Reading the interface of an antibody Fv against a Kwoniella ubiquitin-like domain-containing protein

A helical phenylalanine, with several glutamates farther along the surface, is the landmark of this site. The target is a ubiquitin-like domain-containing protein from Kwoniella, possibly just one domain of it. Every structure and outcome here is computed, with no affinity measurements behind it.

Target sequence: MSGCVRGQTLVEQVHLYFIEYRHNGSYTYRHSWDGCISALSPLRFIFERWAGEEHCGESFENFHFRVKNPTVGRTLTGDESCRDLDIHSGTRIYIARISGTETGNPE

Starting Fv: VH: EVQLQQSGAELVRPGALVKLSCKASGFTITRYEMHWVKQRPEQGLELIGWINALSGRKIYDPKFQDKASITADTSSNTAYLQLSSLTSEDTAVYYCARRQFARLAYWGQGTTLTVSS VL: DIKMTQSPSSMSASLGESVTITCKASRDILGYVSWYQQKPWKSPKTLIYYTSKLEDGVPSRFSGSGSGQDYSLTISSLESDDTATYYCLQSFNLRLTFGSGTKLELK

Predicted starting complex, target first:
């Protein structure tokens, strides 16, 4: 949680880890990115920041964002907040490209 | 290089229907939101709407909900803006633009539409 | 919908001076503001995005700042080529809205 300033008012910052499995020819590797978002902000804002930094600003809607929970896996639309989903700092968001979209570097 | 090439100027009569095109090169339109922007003479810029060409999802500004129809043809890598029931209020330059993280990063050259009786 | 109140509507300034154009959003937009320059008969050109990031190829005399609801574009060391109309844009929600524009003319 050292990457986020903890709020002293009604809203706290949540530190999230984005885990994407990427493919480079014959092998698969894990790529991570992390960022902070207000617990009440819609998740689409951090999804778009991730896409901006990691995929040249491609539409985040071309990817599935999934909270991996030992009991519940769910795909996020981006309209949810961390508060809505009871998501806390340290949570991992797993990312897969939606079938039929281009992979690799755009441009 | 990324380019957005828009169709040529249009001179049409009131009540007509027109379809403007925006052909993309240097990228695949399914990767980015394609936006349409209107600018009337001596006036500012206003969003018409946008499309995600992969999913088909569309968002319109309420002012244009009954005026505009945005479509895309992925095989020709082209976005379209159709305007119906044209009036003098539709006389404007129409731009297509590609969103890239927090901005409209690439713009077409604009298409001038003149609606004249 | 989010309103972007841009001011001033027009201004004149001398070569070499510094000017500041402001936009106030009707709500917190989390830095999702971008600034555009438009010359007569030309498409808008991106100058600044995400509050303060400079678009490639734009001179460093253009800068952006702000947070929350209040954002500014500053143009230092004005040149005659800076005569143009400037627009802010919020891209915080799905229905992007532009400021009304600022016409800048050099004396």

Numbering runs sequentially along each chain. Each step mutates the parent, meaning the best design so far.

Step 1 puts serine in place of heavy Arg31 in CDR-H1 and tyrosine in place of light Phe92 in CDR-L3. The arginine lies against target Glu58 and Pro106 and shares a backbone hydrogen bond with target Ser59, while the phenylalanine meets target Phe45. One would expect this variant to bind far more weakly than the parent. It has no reliable docked position, and this step cannot separate the two mutations.

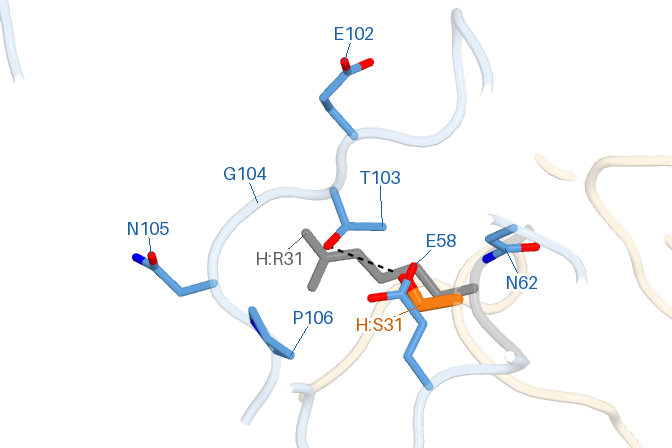
Serine (orange) in place of heavy Arg31 (gray), with target residues including Glu58 and Pro106 in blue. In every panel, a dashed line is a polar contact in that particular model; a bond that most other predictions lack is treated as absent in the text.

Step 2 tries aspartate alone in place of heavy Arg31, beside target Glu58 and Pro106. By prediction, it should bind far less avidly than the parent. Its placement is uncertain, but an acid facing target Glu58 would plausibly be repelled.

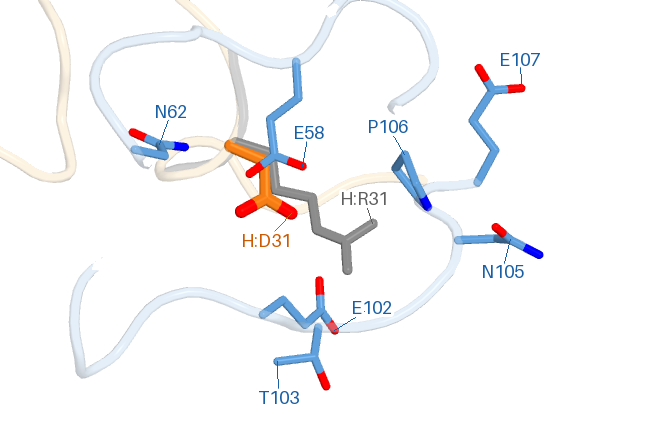
Aspartate in place of heavy Arg31, overlaid on the parent's pose with target Glu58 and Pro106.

Step 3 puts tyrosine in place of light Leu94, a CDR-L3 residue with no consistent target contact. The prediction flags an affinity gain, and this becomes the parent. The tyrosine rests against target Arg44, so its longer reach probably adds useful packing, although heavy Asn52 loses its hydrogen bond to target Glu61.

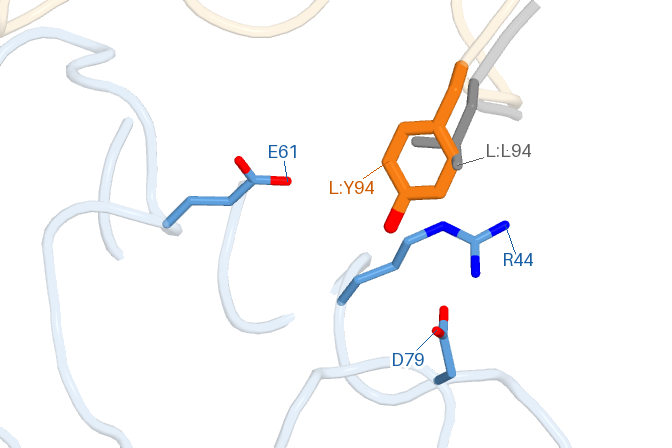
Tyrosine in place of light Leu94, with target Arg44, Glu61 and Asp79.

Step 4 puts aspartate in place of heavy Leu54, which in this parent leans from CDR-H2 onto target Asn62. Here the mutation sharply lowers predicted binding. No dependable complex emerges, but a short, charged side chain may be a poor substitute for nonpolar packing.

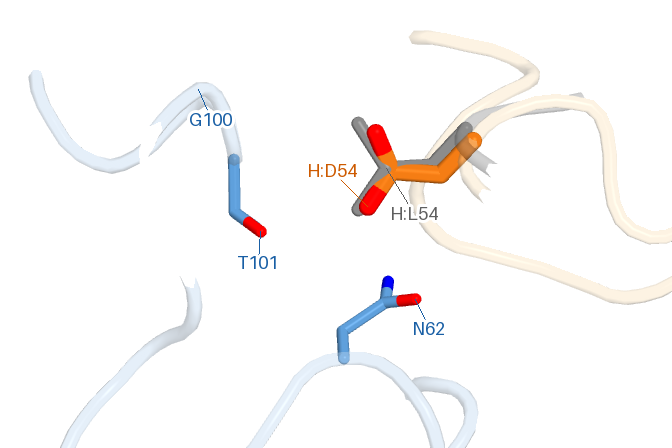
Aspartate in place of heavy Leu54, overlaid on the parent's pose with target Asn62 and Thr101.

Step 5 puts valine in place of heavy Tyr32, a CDR-H1 residue that covers target Gly57 and Glu58 and hydrogen bonds to the backbone of target Cys56. Grafting it onto the parent leaves the modelled grip about the same, so the parent stays. Valine only grazes target Gly57 and Ser59, the Fv shifts, and heavy Gln100 lets go of target Cys56 and Gly57. New contacts may compensate: heavy Asn52 hydrogen bonds to target Ser59, light Phe92 meets target Pro42, and light Tyr94 reaches target Asp79.

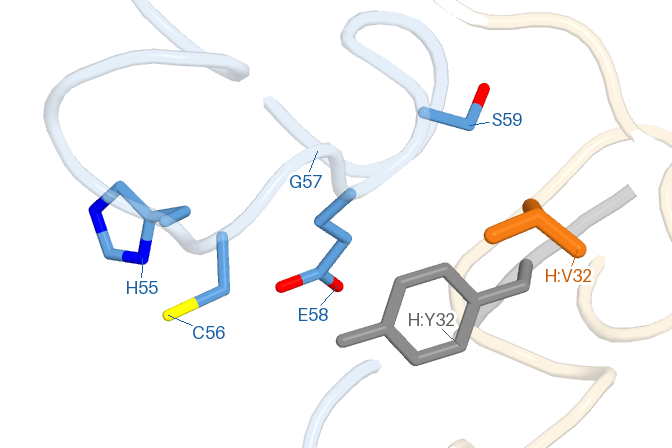
Valine in place of heavy Tyr32, with the target loop from His55 to Ser59.

Step 6 puts asparagine in place of heavy Arg31, whose contacts in this parent also include a salt bridge to target Glu58. Relative to the parent, computed binding deteriorates greatly. Asparagine keeps the backbone bond to target Ser59 and still touches target Glu58, but loses the salt bridge and the contact with target Pro106. Arginine's charge and reach therefore seem to matter.

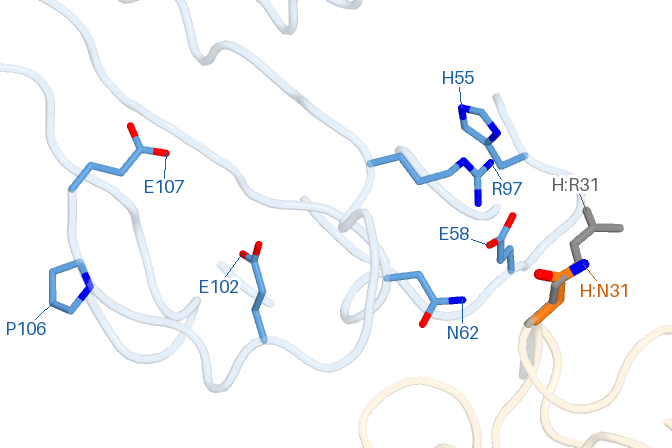
Asparagine in place of heavy Arg31, with target Glu58, Asn62 and Pro106.

Step 7 puts asparagine in place of heavy Arg99 in CDR-H3 and methionine in place of light Leu30 in CDR-L1. The arginine forms a salt bridge with target Glu48, and the leucine sits against target Phe45. One would expect much weaker binding than the parent's. The variant cannot be placed reliably; the missing charge pair is a reasonable suspect, but either mutation could contribute.

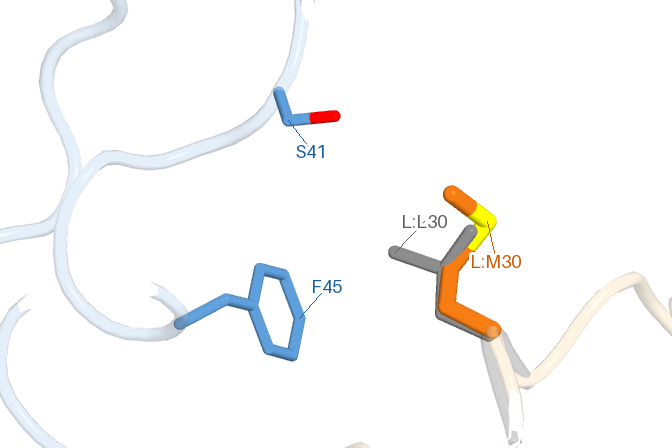
Methionine in place of light Leu30, overlaid on the parent's pose with target Ser41 and Phe45.

Step 8 puts phenylalanine in place of heavy Tyr32, removing the hydroxyl from the residue that hydrogen bonds to target Cys56. This binder is predicted to hold the target more avidly, and it becomes the parent. The ring still covers target Gly57 and Glu58, while target Ser59 gains packing from heavy Glu33 and a hydrogen bond from heavy Asn52. Keeping the ring without its polar tether may let these neighbours settle better.

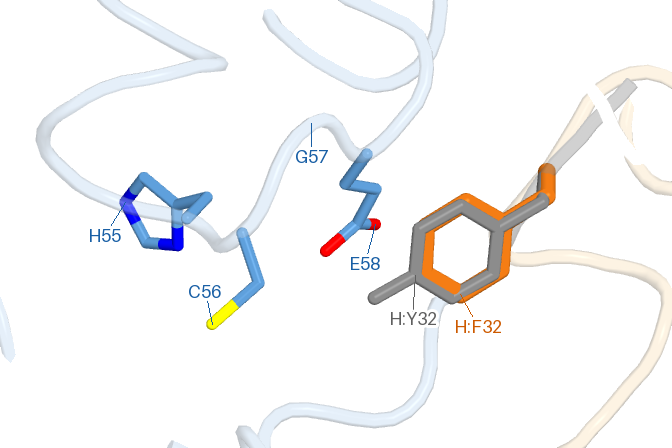
Phenylalanine in place of heavy Tyr32, with target Cys56, Gly57 and Glu58.

Step 9 puts lysine in place of heavy Arg31, the partner of target Glu58, and glutamate in place of heavy Leu54, now touching target Asn62 and Thr101. The prediction flags a large affinity loss. There are no trustworthy contacts to read. Lysine may not reproduce arginine's geometry, another acid may be unwelcome on this acidic surface, or both.

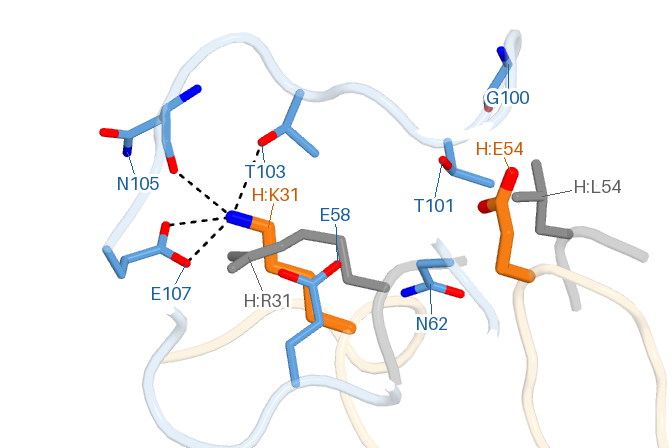
Lysine in place of heavy Arg31 and glutamate in place of heavy Leu54, with target Glu58, Asn62 and Thr101.

Step 10 puts asparagine in place of heavy Phe101, which lies in CDR-H3 against target Glu48 and Arg49, and tyrosine in place of light Phe92, which touches target Phe45 and makes a backbone hydrogen bond to target Arg44. Here the pair raises predicted binding, and both mutations pass into the parent. Tyrosine preserves the old contacts, while asparagine only brushes target Glu48, Gly52 and Gly57. The contacts do not explain the gain.

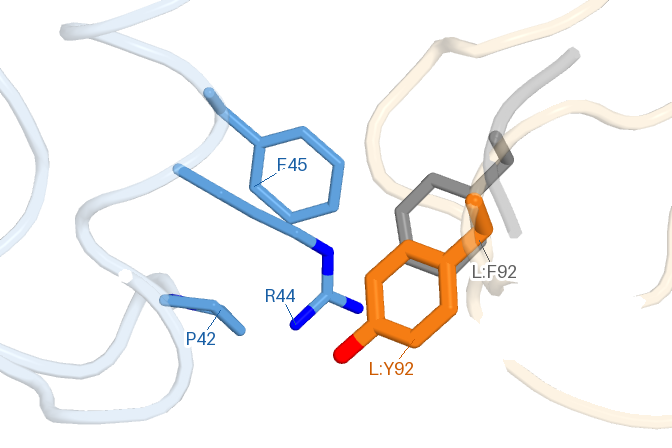
Tyrosine in place of light Phe92, with target Pro42, Arg44 and Phe45.

Step 11 puts phenylalanine in place of light Leu30, which rests on target Phe45, and arginine in place of light Asn93, which skims target Arg44 from CDR-L3. Adding these to the parent loosens its modelled grip. The new ring loses target Phe45 and hardly meets target Ser41, while the arginine still only skims target Arg44. Lost packing is a plausible cause, though like charges could also contribute.

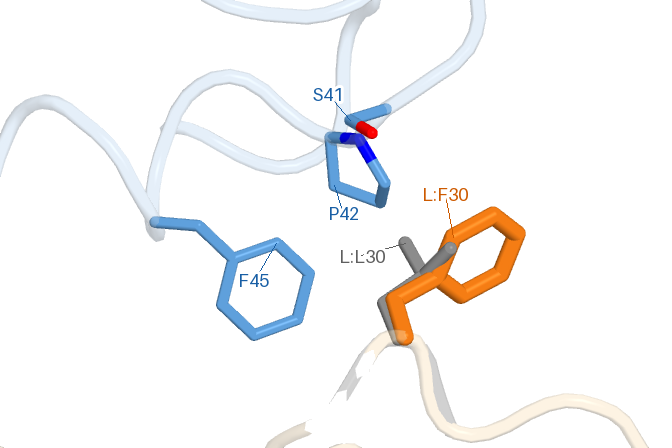
Phenylalanine in place of light Leu30, with target Ser41, Pro42 and Phe45.

Step 12 puts histidine in place of heavy Phe27, a CDR-H1 residue with no lasting target contact. Computed binding persists about unchanged, and the parent is kept. Histidine makes only glancing contact with target Glu107, suggesting a peripheral position.

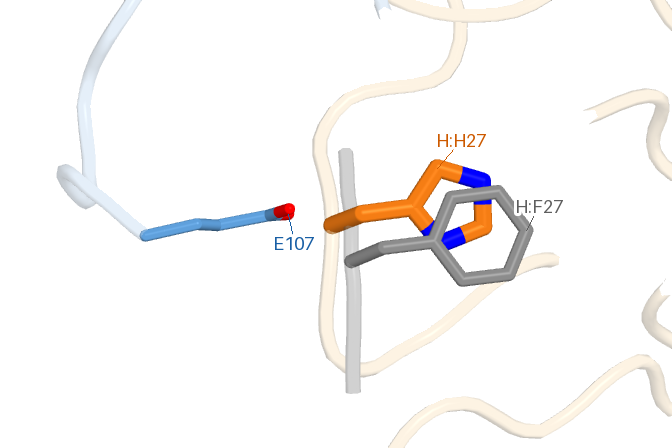
Histidine in place of heavy Phe27, with target Glu107.

Step 13 puts tyrosine in place of heavy Arg99, the salt bridge partner of target Glu48. One would expect this variant to bind far more weakly than the parent. No convincing bound arrangement appears. As this mutation stands alone, it points to the arginine's importance, probably through its charge, which also fits step 7.

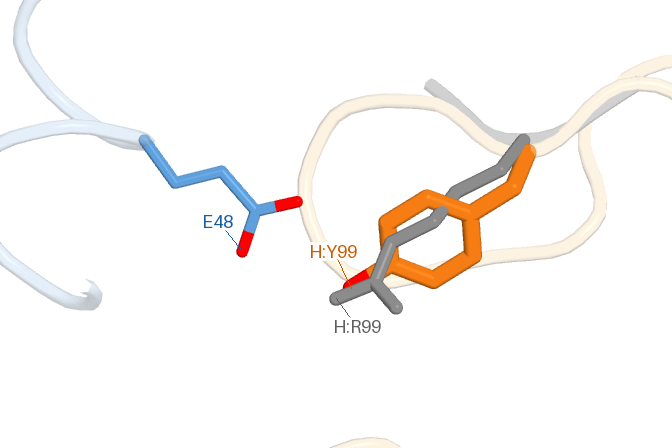
Tyrosine in place of heavy Arg99, overlaid on the parent's pose with target Glu48.

Step 14 puts histidine in place of heavy Arg57, which forms a salt bridge from CDR-H2 to target Glu61, and threonine in place of heavy Asn101, which brushes target Glu48, Gly52 and Gly57. By prediction, it should bind much less avidly than the parent. Its docking is unresolved. Shorter, mostly neutral histidine would probably lose the salt bridge, but threonine may share the blame.

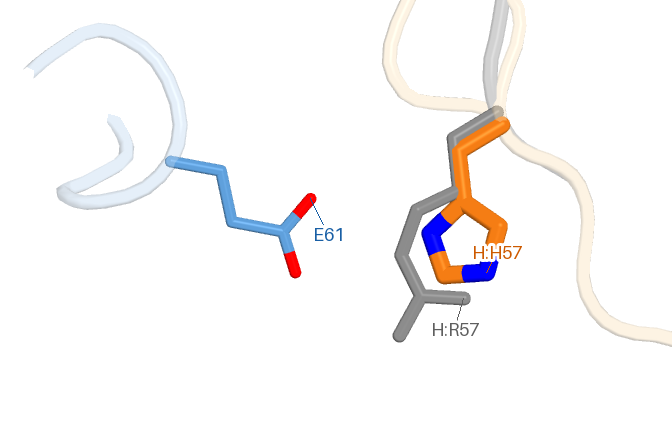
Histidine in place of heavy Arg57, overlaid on the parent's pose with target Glu61.

Step 15 restores phenylalanine in place of light Tyr92, which contacts target Phe45 and Arg44. The prediction flags an affinity loss, so tyrosine stays. The local packing and backbone hydrogen bond survive, but heavy Glu33 no longer rests against target Ser59. This isolates a benefit from the hydroxyl in this parent, perhaps through how the Fv sits, since the local contacts do not explain it.

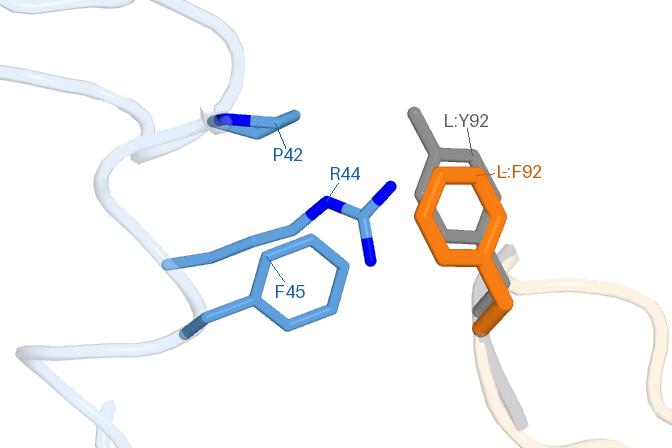
Phenylalanine in place of light Tyr92, with target Pro42, Arg44 and Phe45.

The best design overall comes from step 10 and carries heavy Phe32 and Asn101 with light Tyr92 and Tyr94. It is predicted to bind far better than the start, with moderate confidence in the modelled interface.

Final Fv: VH: EVQLQQSGAELVRPGALVKLSCKASGFTITRFEMHWVKQRPEQGLELIGWINALSGRKIYDPKFQDKASITADTSSNTAYLQLSSLTSEDTAVYYCARRQNARLAYWGQGTTLTVSS VL: DIKMTQSPSSMSASLGESVTITCKASRDILGYVSWYQQKPWKSPKTLIYYTSKLEDGVPSRFSGSGSGQDYSLTISSLESDDTATYYCLQSYNYRLTFGSGTKLELK

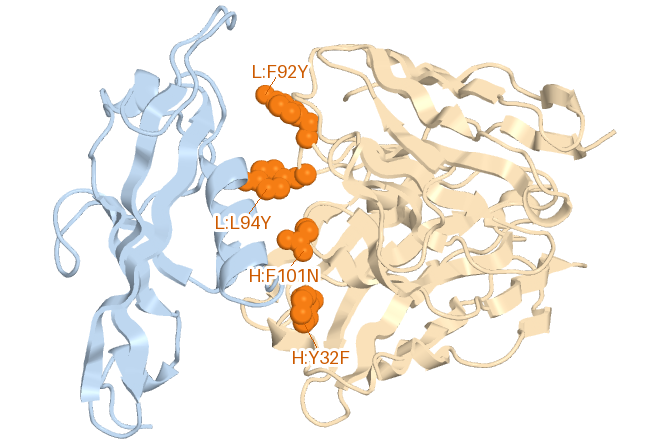
The whole final complex, with the target pale blue, the binder pale orange and side chains changed from the start as orange spheres.

The predictions favor positive charge facing the target's glutamates: heavy Arg31 at target Glu58, heavy Arg99 at target Glu48 and, less certainly because it is never mutated alone, heavy Arg57 at target Glu61. They also favor phenylalanine at heavy position 32, over target Gly57 and Glu58, and leucine at heavy position 54, beside target Asn62.

On the light chain, they favor nonpolar and aromatic packing around target Phe45 from light Leu30, Tyr32 and Tyr92. Light Tyr94 extends the interface to target Arg44 and, in the final model, hydrogen bonds to target Asp79. Heavy position 101 can do without a ring in this design, although asparagine's own contribution is never isolated.

The predictions argue most strongly against replacing heavy Arg31 or Arg99 and against an acid at heavy position 54. More tentatively, they discourage a bulkier side chain at light position 30.